Redesigning a Minibinder for a Ribosomal RNA Methyltransferase, One Swap at a Time

The target is ribosomal RNA small subunit methyltransferase I from Mycobacterium tuberculosis, an enzyme that methylates the RNA of the small ribosomal subunit. The sequence used here may be a single domain of it.

Target sequence: MSSGRLLLGATPLGQPSDASPRLAAALATADVVAAEDTRRVRKLAKALDIRIGGRVVSLFDRVEALRVTALLDAINNGATVLVVSDAGTPVISDPGYRLVAACIDAGVSVTCLPGPSAVTTALVISGLPAEKFCFEGFAPRKGAARRAWLAELAEERRTCVFFESPRRLAACLNDAVEQLGGARPAAICRELTKVHEEVVRGSLDELAIWAAGGVLGEITVVVAGAAPHAELSSLIAQVEEFVAAGIRVKDACSEVAAAHPGVRTRQLYDAVLQSRRETGGPAQP

The site combines a strand (Glu198 to Gly202), a helix (Asp205 to Ala212), the loop after it (Gly213 to Leu216) and a second helical patch around Phe242 and Glu255. It offers acidic side chains, such as Glu198, Asp205, Glu206 and Glu255, beside greasy ones, such as Ile209, Trp210 and Phe242.

The binder is an 85-residue minibinder that meets this site with two helices. Helix 1 carries Arg13 to Tyr31, and helix 2 carries Arg52 to Arg77.

Starting sequence: DEIERDFERKIRRALRMLGRGIEQSTRVMLYQYRNPPDGLDDEEIVEDFLERLAAILEAARRKMLKIVREYIRAKRRQRRRRRRR

This is the structural model for those sequences.
Amino acid sequence: MSSGRLLLGATPLGQPSDASPRLAAALATADVVAAEDTRRVRKLAKALDIRIGGRVVSLFDRVEALRVTALLDAINNGATVLVVSDAGTPVISDPGYRLVAACIDAGVSVTCLPGPSAVTTALVISGLPAEKFCFEGFAPRKGAARRAWLAELAEERRTCVFFESPRRLAACLNDAVEQLGGARPAAICRELTKVHEEVVRGSLDELAIWAAGGVLGEITVVVAGAAPHAELSSLIAQVEEFVAAGIRVKDACSEVAAAHPGVRTRQLYDAVLQSRRETGGPAQP
Amino acid sequence: DEIERDFERKIRRALRMLGRGIEQSTRVMLYQYRNPPDGLDDEEIVEDFLERLAAILEAARRKMLKIVREYIRAKRRQRRRRRRR
């Protein structure tokens, strides 16, 4: 009797033909299909002209803990369990992590059927550096939490990718302009792989214009990282030119930061003050 | 002049985003018209579109004012440097 295993199946973002042949086979042959939304996985199977051979159970965040024992028991009794999310690779902002951890602890075979990912798709078409990046999940729903979360991202040097609802995108971009700076380069990807796919690239404050009237569809946001510290040293000289021309230090920092993507006014102001202390200059504003 | 080219580029980019935003807001209105939400009649769909349009125009206005202020400050700095020989 062969031992059971856990398969993590990446599903299409919007084109059923993006489903891998291995995903299609697993949908047909798995003993259990654990899906975030069981209606969506049945719709995918229908689009692929596949009859799901096993039973289909729901697996979403609030019920994952309850289902882990039953699914692991099925695997220990020789079942193949396929986990899928609504779209893309499971576990990435989707349920399945607890089940994966439990299977690993139990010595159960765990593997992934590679396939689509909104995160990597958005990243590679954003035009932003992709060598190093962070995925930050869904933006918080509440404004205060979202602003605090964005403030934490302000110093991150790597390109950041996150999801947002279309309803909240305009408010999120306005918060991002405030916390990260309006000149920060970004891209908004909506409806990836679908008929009305759109990628809008620009600075955060330009994208805020685009989104201000509301948007439709699924949203992935890609934001450039903060400027390197070495760039701040060169910008200090620009600030001092403004000051020499009669501009207050804080205003000069605001103006220089506004013209340089990835640089925040406070970041530059602190750097200017530190530079003045090291050269013996006045610390007064 | 480099300051003027920068100003024109920024205005053109803001206008492009305004146009794309209006196009998207129009798609939202057409979607609502084809798939009317419960409790919205035709007049309410039009009012919703006008509110969306107003929001886009206000965002664009704020950005353009910021661009104009940047231009004025840059020109003032240029004049000060020339007077100092």

Each mutant below is compared with the parent sequence, meaning the best design so far, and a swap is carried forward only if the mutant ranks better. Structures and outcomes alike are computed; no experiment has tested any of them.

The first mutant puts glutamine in place of Lys63, on helix 2. The lysine lies against the target's Asp205 and Ile209 and forms a salt bridge with Asp205. The swap is likely an improvement, and Gln63 joins the parent sequence. Glutamine keeps both neighbors but loses the salt bridge. Perhaps holding a charge beside greasy Ile209 costs more than the bridge returns.

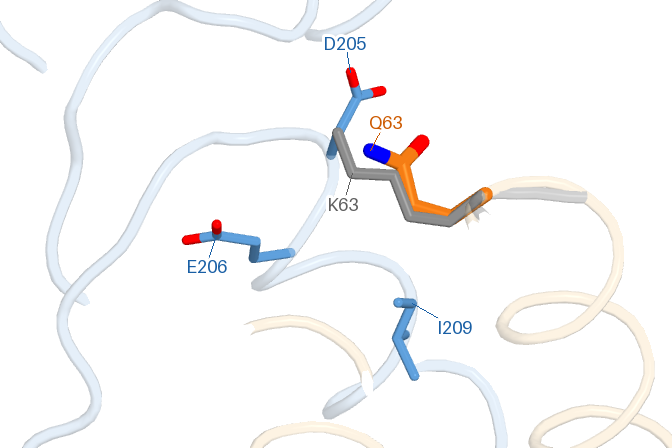
Glutamine in place of Lys63, with the old side chain in gray, the new one in orange and the target's Asp205, Glu206 and Ile209 in blue. Only one of the repeated predictions is pictured each time, with dashes for its possible hydrogen bonds; the description keeps to bonds found in a majority of the models.

Next, glutamine in place of Gly21 is paired with asparagine in place of Gln24, both on helix 1. Gly21 only grazes the target's Trp210, while Gln24 rests on Val215. Applied to this binder, the pair is predicted to be strongly detrimental to binding the target, so neither swap is kept. The model settles on no reliable placement for either new side chain, so contacts cannot explain the result.

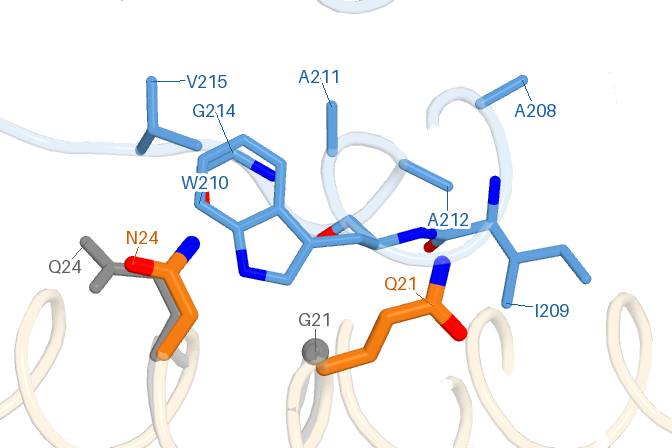
Glutamine in place of Gly21 and asparagine in place of Gln24, laid onto the earlier design's pose near the target's Trp210 and Val215.

The next mutant makes only the second of those swaps, asparagine in place of Gln24, which again gives up a residue resting on Val215. Evaluated computationally, it neither helps nor hurts predicted binding, and the parent sequence stands. Asn24 moves to Trp210, and binder Ser25 gains a hydrogen bond to the backbone of Gly213, while binder Arg27 loses its salt bridge with Glu198. These changes may roughly cancel. The result also points to Gly21 as the likelier source of the previous mutant's trouble.

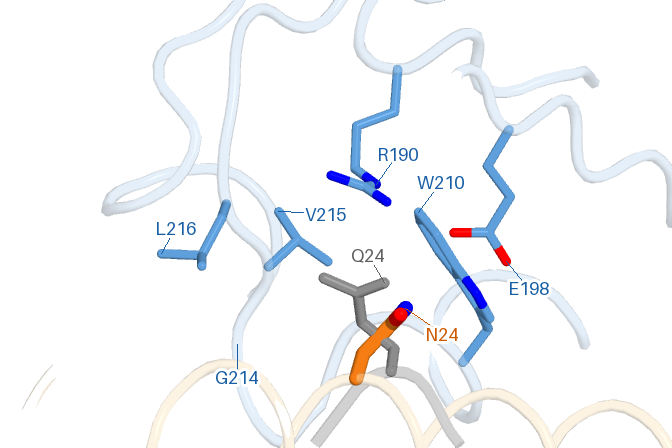
Asparagine in place of Gln24, beside the target's Trp210, Val215 and Glu198.

Now glutamate replaces Met17 on helix 1, and tyrosine replaces Arg81 near the end of helix 2. Met17 nestles among the target's Val200, Glu206 and Ile209; Arg81 forms a salt bridge with Glu241. The double swap is likely a severe setback and is dropped. Neither new residue has a dependable modelled position. One plausible factor is that Glu17 would bring negative charge toward acidic Glu206, but the two swaps are not separated.

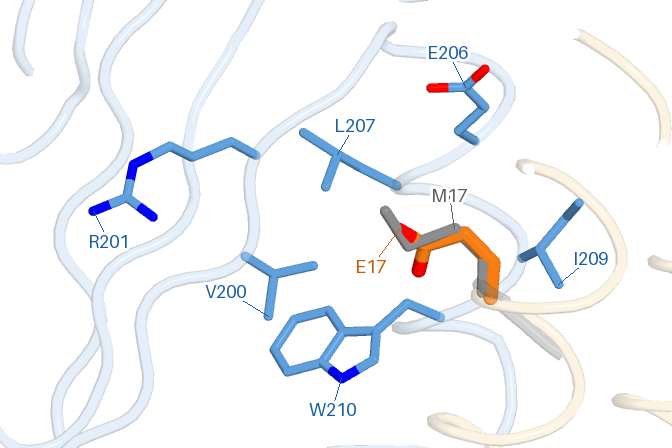
Glutamate in place of Met17, laid onto the earlier design's pose near the target's Val200, Glu206 and Ile209.

Another mutant places histidine at Met17 and tyrosine at Arg27, also on helix 1. Met17 has the same three neighbors as before, and Arg27 pairs with Glu198 while sitting near the like-charged Arg190. Applied to this binder, the pair is predicted to be highly detrimental to binding the target, and the parent sequence is unchanged. His17 gains a hydrogen bond to the backbone of Arg201 and touches Glu206, Leu207 and Trp210, but Tyr27 merely brushes His196. The lost salt bridge at position 27 may contribute.

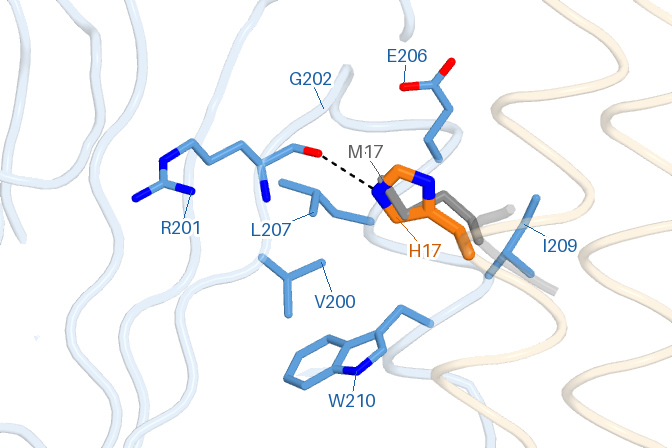
Histidine in place of Met17, among the target's Arg201, Glu206, Leu207 and Trp210.

Aspartate in place of Gly21 then comes with histidine in place of Gln24. As before, the glycine makes only slight contact with Trp210, and the glutamine sits against Val215. Evaluated in the model, the pair greatly hurts predicted binding, and both swaps are discarded. Neither new side chain is placed with confidence, so the contacts offer no explanation.

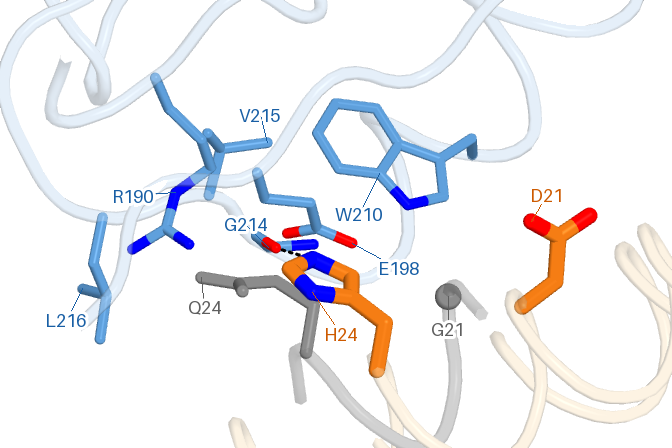
Histidine in place of Gln24 and aspartate in place of Gly21, near the target's Trp210 and Val215.

The next swap is leucine in place of Ala14, a small helix 1 residue that just reaches the target's Ile209. It is likely a setback, and alanine stays. Leu14 makes no firmer contact with Ile209 than alanine does, while neighboring Met17 loses its own hold there. The bulkier side chain may disturb that packing.

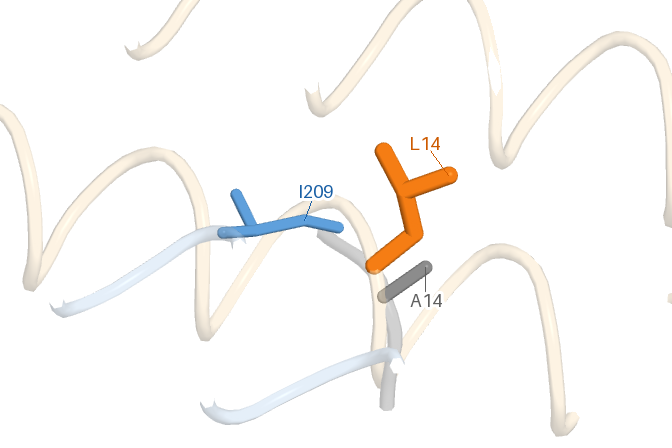
Leucine in place of Ala14, beside the target's Ile209.

Alanine in place of Arg81 removes the side chain that lies against Glu241 and forms a salt bridge with it. Applied to this binder, the swap is predicted to be neutral for binding the target, so the arginine remains. Ala81 has no steady contact with the target, which suggests that this salt bridge adds little.

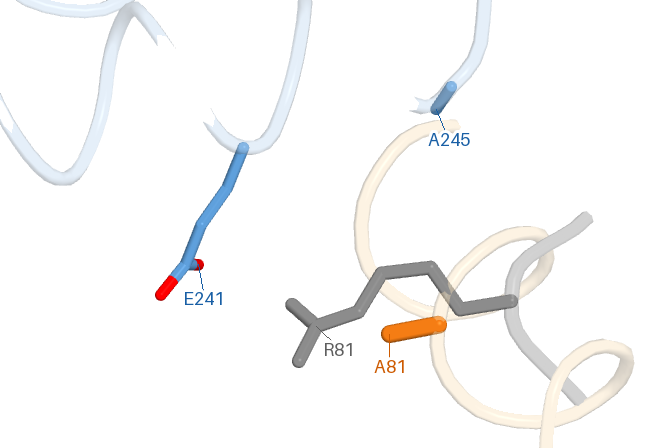
Alanine in place of Arg81, near the target's Glu241 and Ala245.

The following mutant sets phenylalanine at Arg20 and threonine at Ile56. Arg20 bridges to Glu198, hydrogen-bonds to the backbone of Val199 and covers Val200; Ile56, on helix 2, packs against Ala212 and Gly213. Evaluated together, the swaps hurt predicted binding and go no further. Phe20 turns to Trp210, and Thr56 hydrogen-bonds to the backbone of Gly213. The loss of Arg20's charge pairing is one likely cost, though the blame cannot be divided.

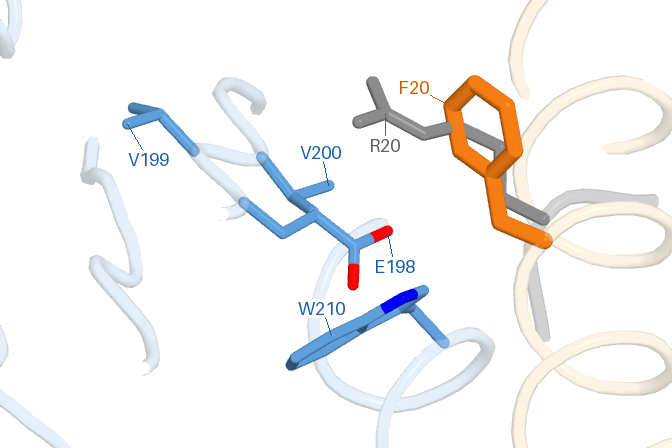
Phenylalanine in place of Arg20, with the target's Glu198, Val200 and Trp210.

Valine in place of Ala55 and glutamate in place of Arg77 come next, both on helix 2. Ala55 makes faint contact with Ala212, whereas Arg77 lies on Phe242 and Ile247 and bridges to Glu255. The double swap is likely a setback, and the parent sequence holds. Val55 packs more firmly on Ala212, but Glu77 ends up near Glu241, where like charges should repel.

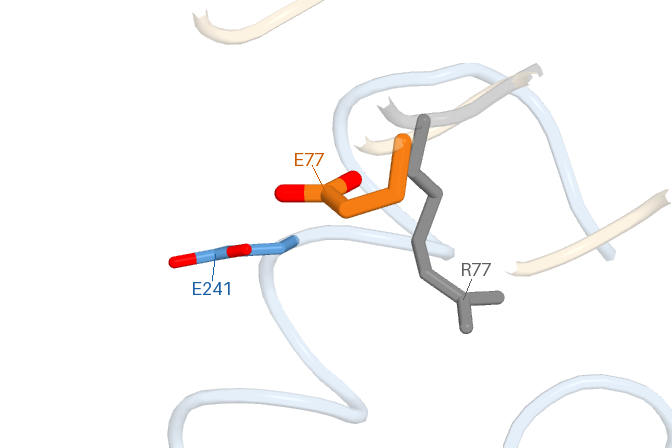
Glutamate in place of Arg77, with the old binder laid onto the new pose near the target's Glu241.

Position 77 changes again, to phenylalanine, together with leucine in place of Gln63. Arg77 has the contacts just described, and Gln63 rests on Asp205 and Ile209. Applied to this binder, the pair is predicted to be beneficial for binding the target, so Leu63 and Phe77 both enter the parent sequence. Leu63 adds contact with Glu206, and Phe77 lies against Phe242, Ile247 and Glu255. More greasy surface on greasy neighbors is a reasonable explanation, though the two swaps share the credit.

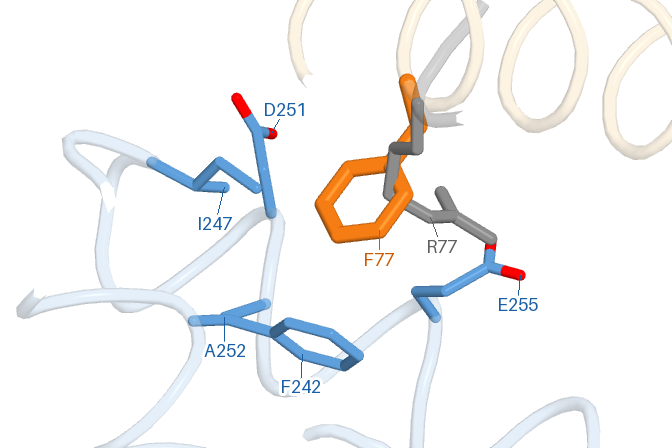
Phenylalanine in place of Arg77, among the target's Phe242, Ile247 and Glu255.

In the new parent, Gln24 touches both Trp210 and Val215, and the next mutant puts valine there. Evaluated on its own, this swap greatly hurts predicted binding and is rejected. Val24 keeps Trp210 but loses Val215, and binder residues Ser25, Val28 and Tyr31 each lose a loop contact. Valine's shorter, nonpolar side chain may suit this spot poorly.

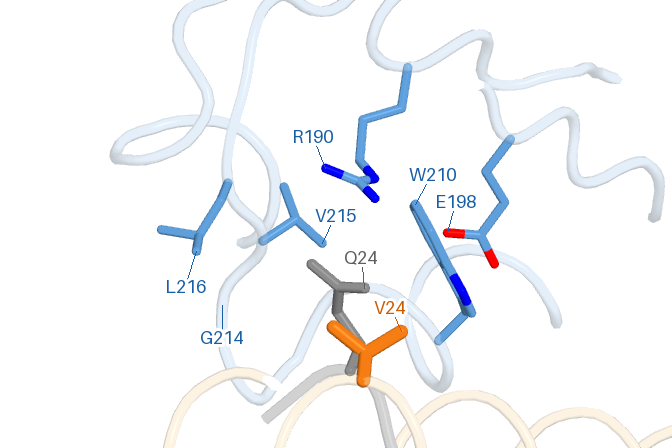
Valine in place of Gln24, near the target's Trp210, Val215 and Leu216.

Isoleucine in place of Leu18 is then joined by lysine in place of Leu63. Leu18 scarcely meets Ile209, while Leu63 packs on Asp205, Glu206 and Ile209. The pair is likely a severe setback, and both leucines stay. Lys63 regains the salt bridge with Asp205 but loses Glu206, and helix 1 loosens from the loop. This again fits the idea that a charge is costly here, although Ile18 may share the blame.

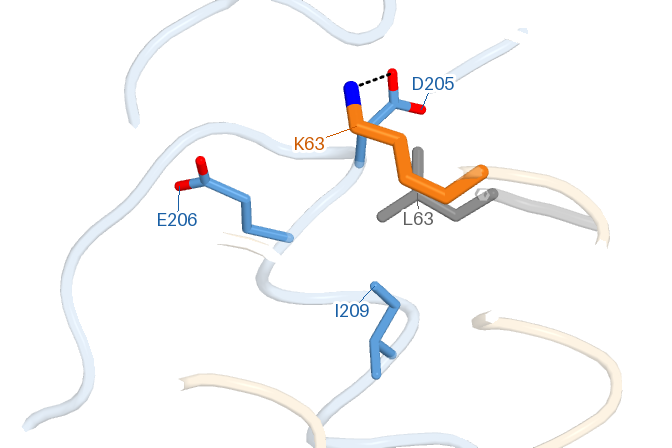
Lysine in place of Leu63, beside the target's Asp205, Glu206 and Ile209.

Two glutamates follow, in place of Arg20 and Gln24. Arg20 bridges to Glu198 and covers Val200; Gln24 touches Trp210 and Val215. Applied to this binder, the pair is predicted to be detrimental to binding the target and is not adopted. Glu24 does form a salt bridge with Arg190, but it also lies near Glu198, and Glu20 keeps only weak contacts. Adding negative charge beside Glu198 probably hurts.

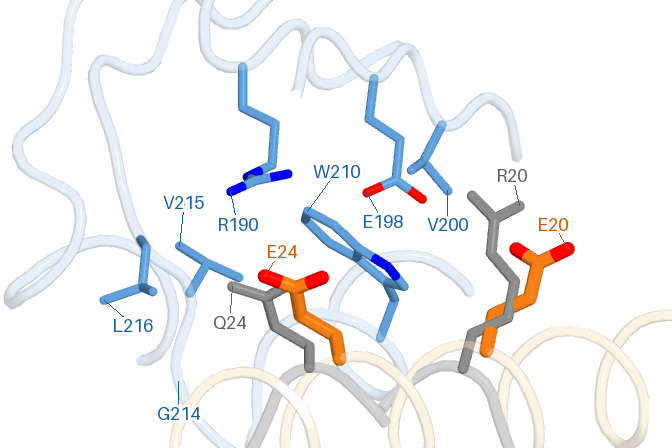
Glutamates in place of Arg20 and Gln24, near the target's Arg190, Glu198 and Trp210.

Next, phenylalanine in place of Met17 is combined with asparagine in place of Gln24. Met17 now reaches Val200, Glu206, Ile209 and Trp210, and Gln24 still spans Trp210 and Val215. Evaluated together, the swaps help predicted binding, and both are carried forward. Phe17 packs on Glu206 and Ile209, while Asn24 hydrogen-bonds to the backbone of Trp210 and rests on its side chain. Phe17's broad aromatic face may suit Ile209, but no mutant tests it alone.

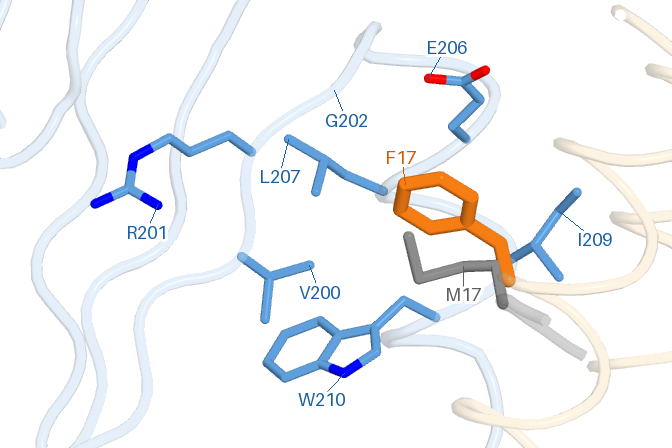
Phenylalanine in place of Met17, among the target's Glu206, Ile209 and Trp210.

Alanine in place of Gly21 is the next swap, at a glycine that lightly touches Ile209, Trp210 and Gly213. It is likely a setback, and glycine stays. Ala21 packs on Trp210, but Asn24 loses both its contacts with that residue and Ser25 loses Gly213. Even one added methyl group may crowd this spot.

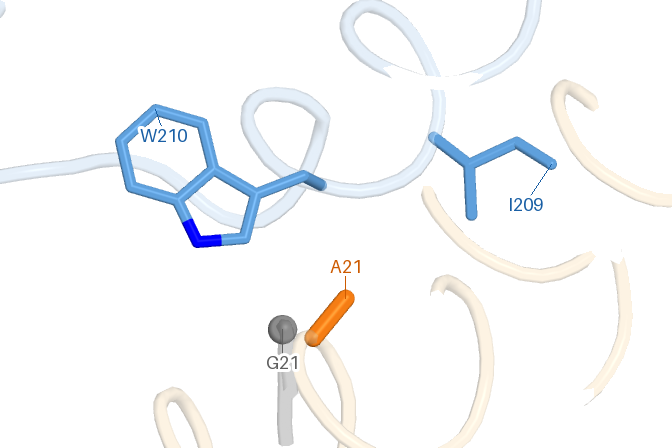
Alanine in place of Gly21, beside the target's Ile209 and Trp210.

The best design overall is therefore the parent of that alanine mutant. It carries Phe17, Asn24, Leu63 and Phe77, and it is predicted to bind far better than the starting sequence.

Final sequence: DEIERDFERKIRRALRFLGRGIENSTRVMLYQYRNPPDGLDDEEIVEDFLERLAAILEAARRLMLKIVREYIRAKRFQRRRRRRR

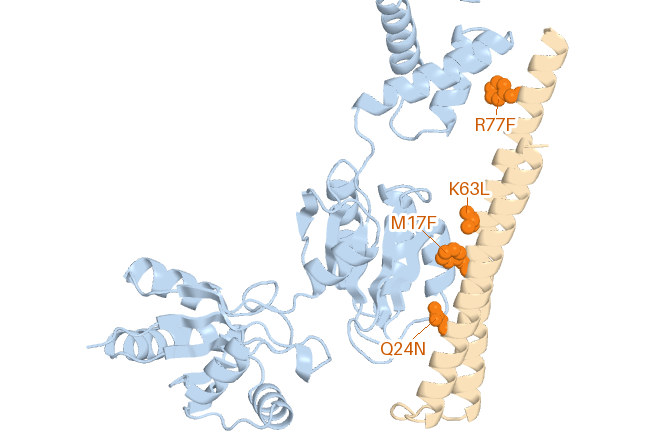
The whole final complex, with the target in pale blue, the binder in pale orange and the side chains that differ from the start as orange spheres.

The predictions favor a binder that sets greasy side chains on this target's greasy patches and keeps positive charge for its acidic rim. Position 63 does best uncharged, with leucine facing Ile209. Position 77 favors phenylalanine against Phe242 and Ile247, and position 17 favors a large nonpolar residue near Ile209, though the swaps behind both preferences were made in pairs. Position 20 seems to need arginine for Glu198, since both replacements fare worse, each alongside a second swap. Position 24 suits a polar, uncharged side chain, glutamine or asparagine, at Trp210; valine fails there alone. Position 21 should stay glycine and position 14 small. Arg13 and Lys66 pair with Glu206 and Asp205, and Arg52 hydrogen-bonds to the backbone of Gly213, but no swap tests these three. What to avoid is negative charge facing the acidic residues, bulk where the helix runs close, and the assumption that every salt bridge pays: losing the one at position 81 changes little, and losing the one at position 63 appears to help.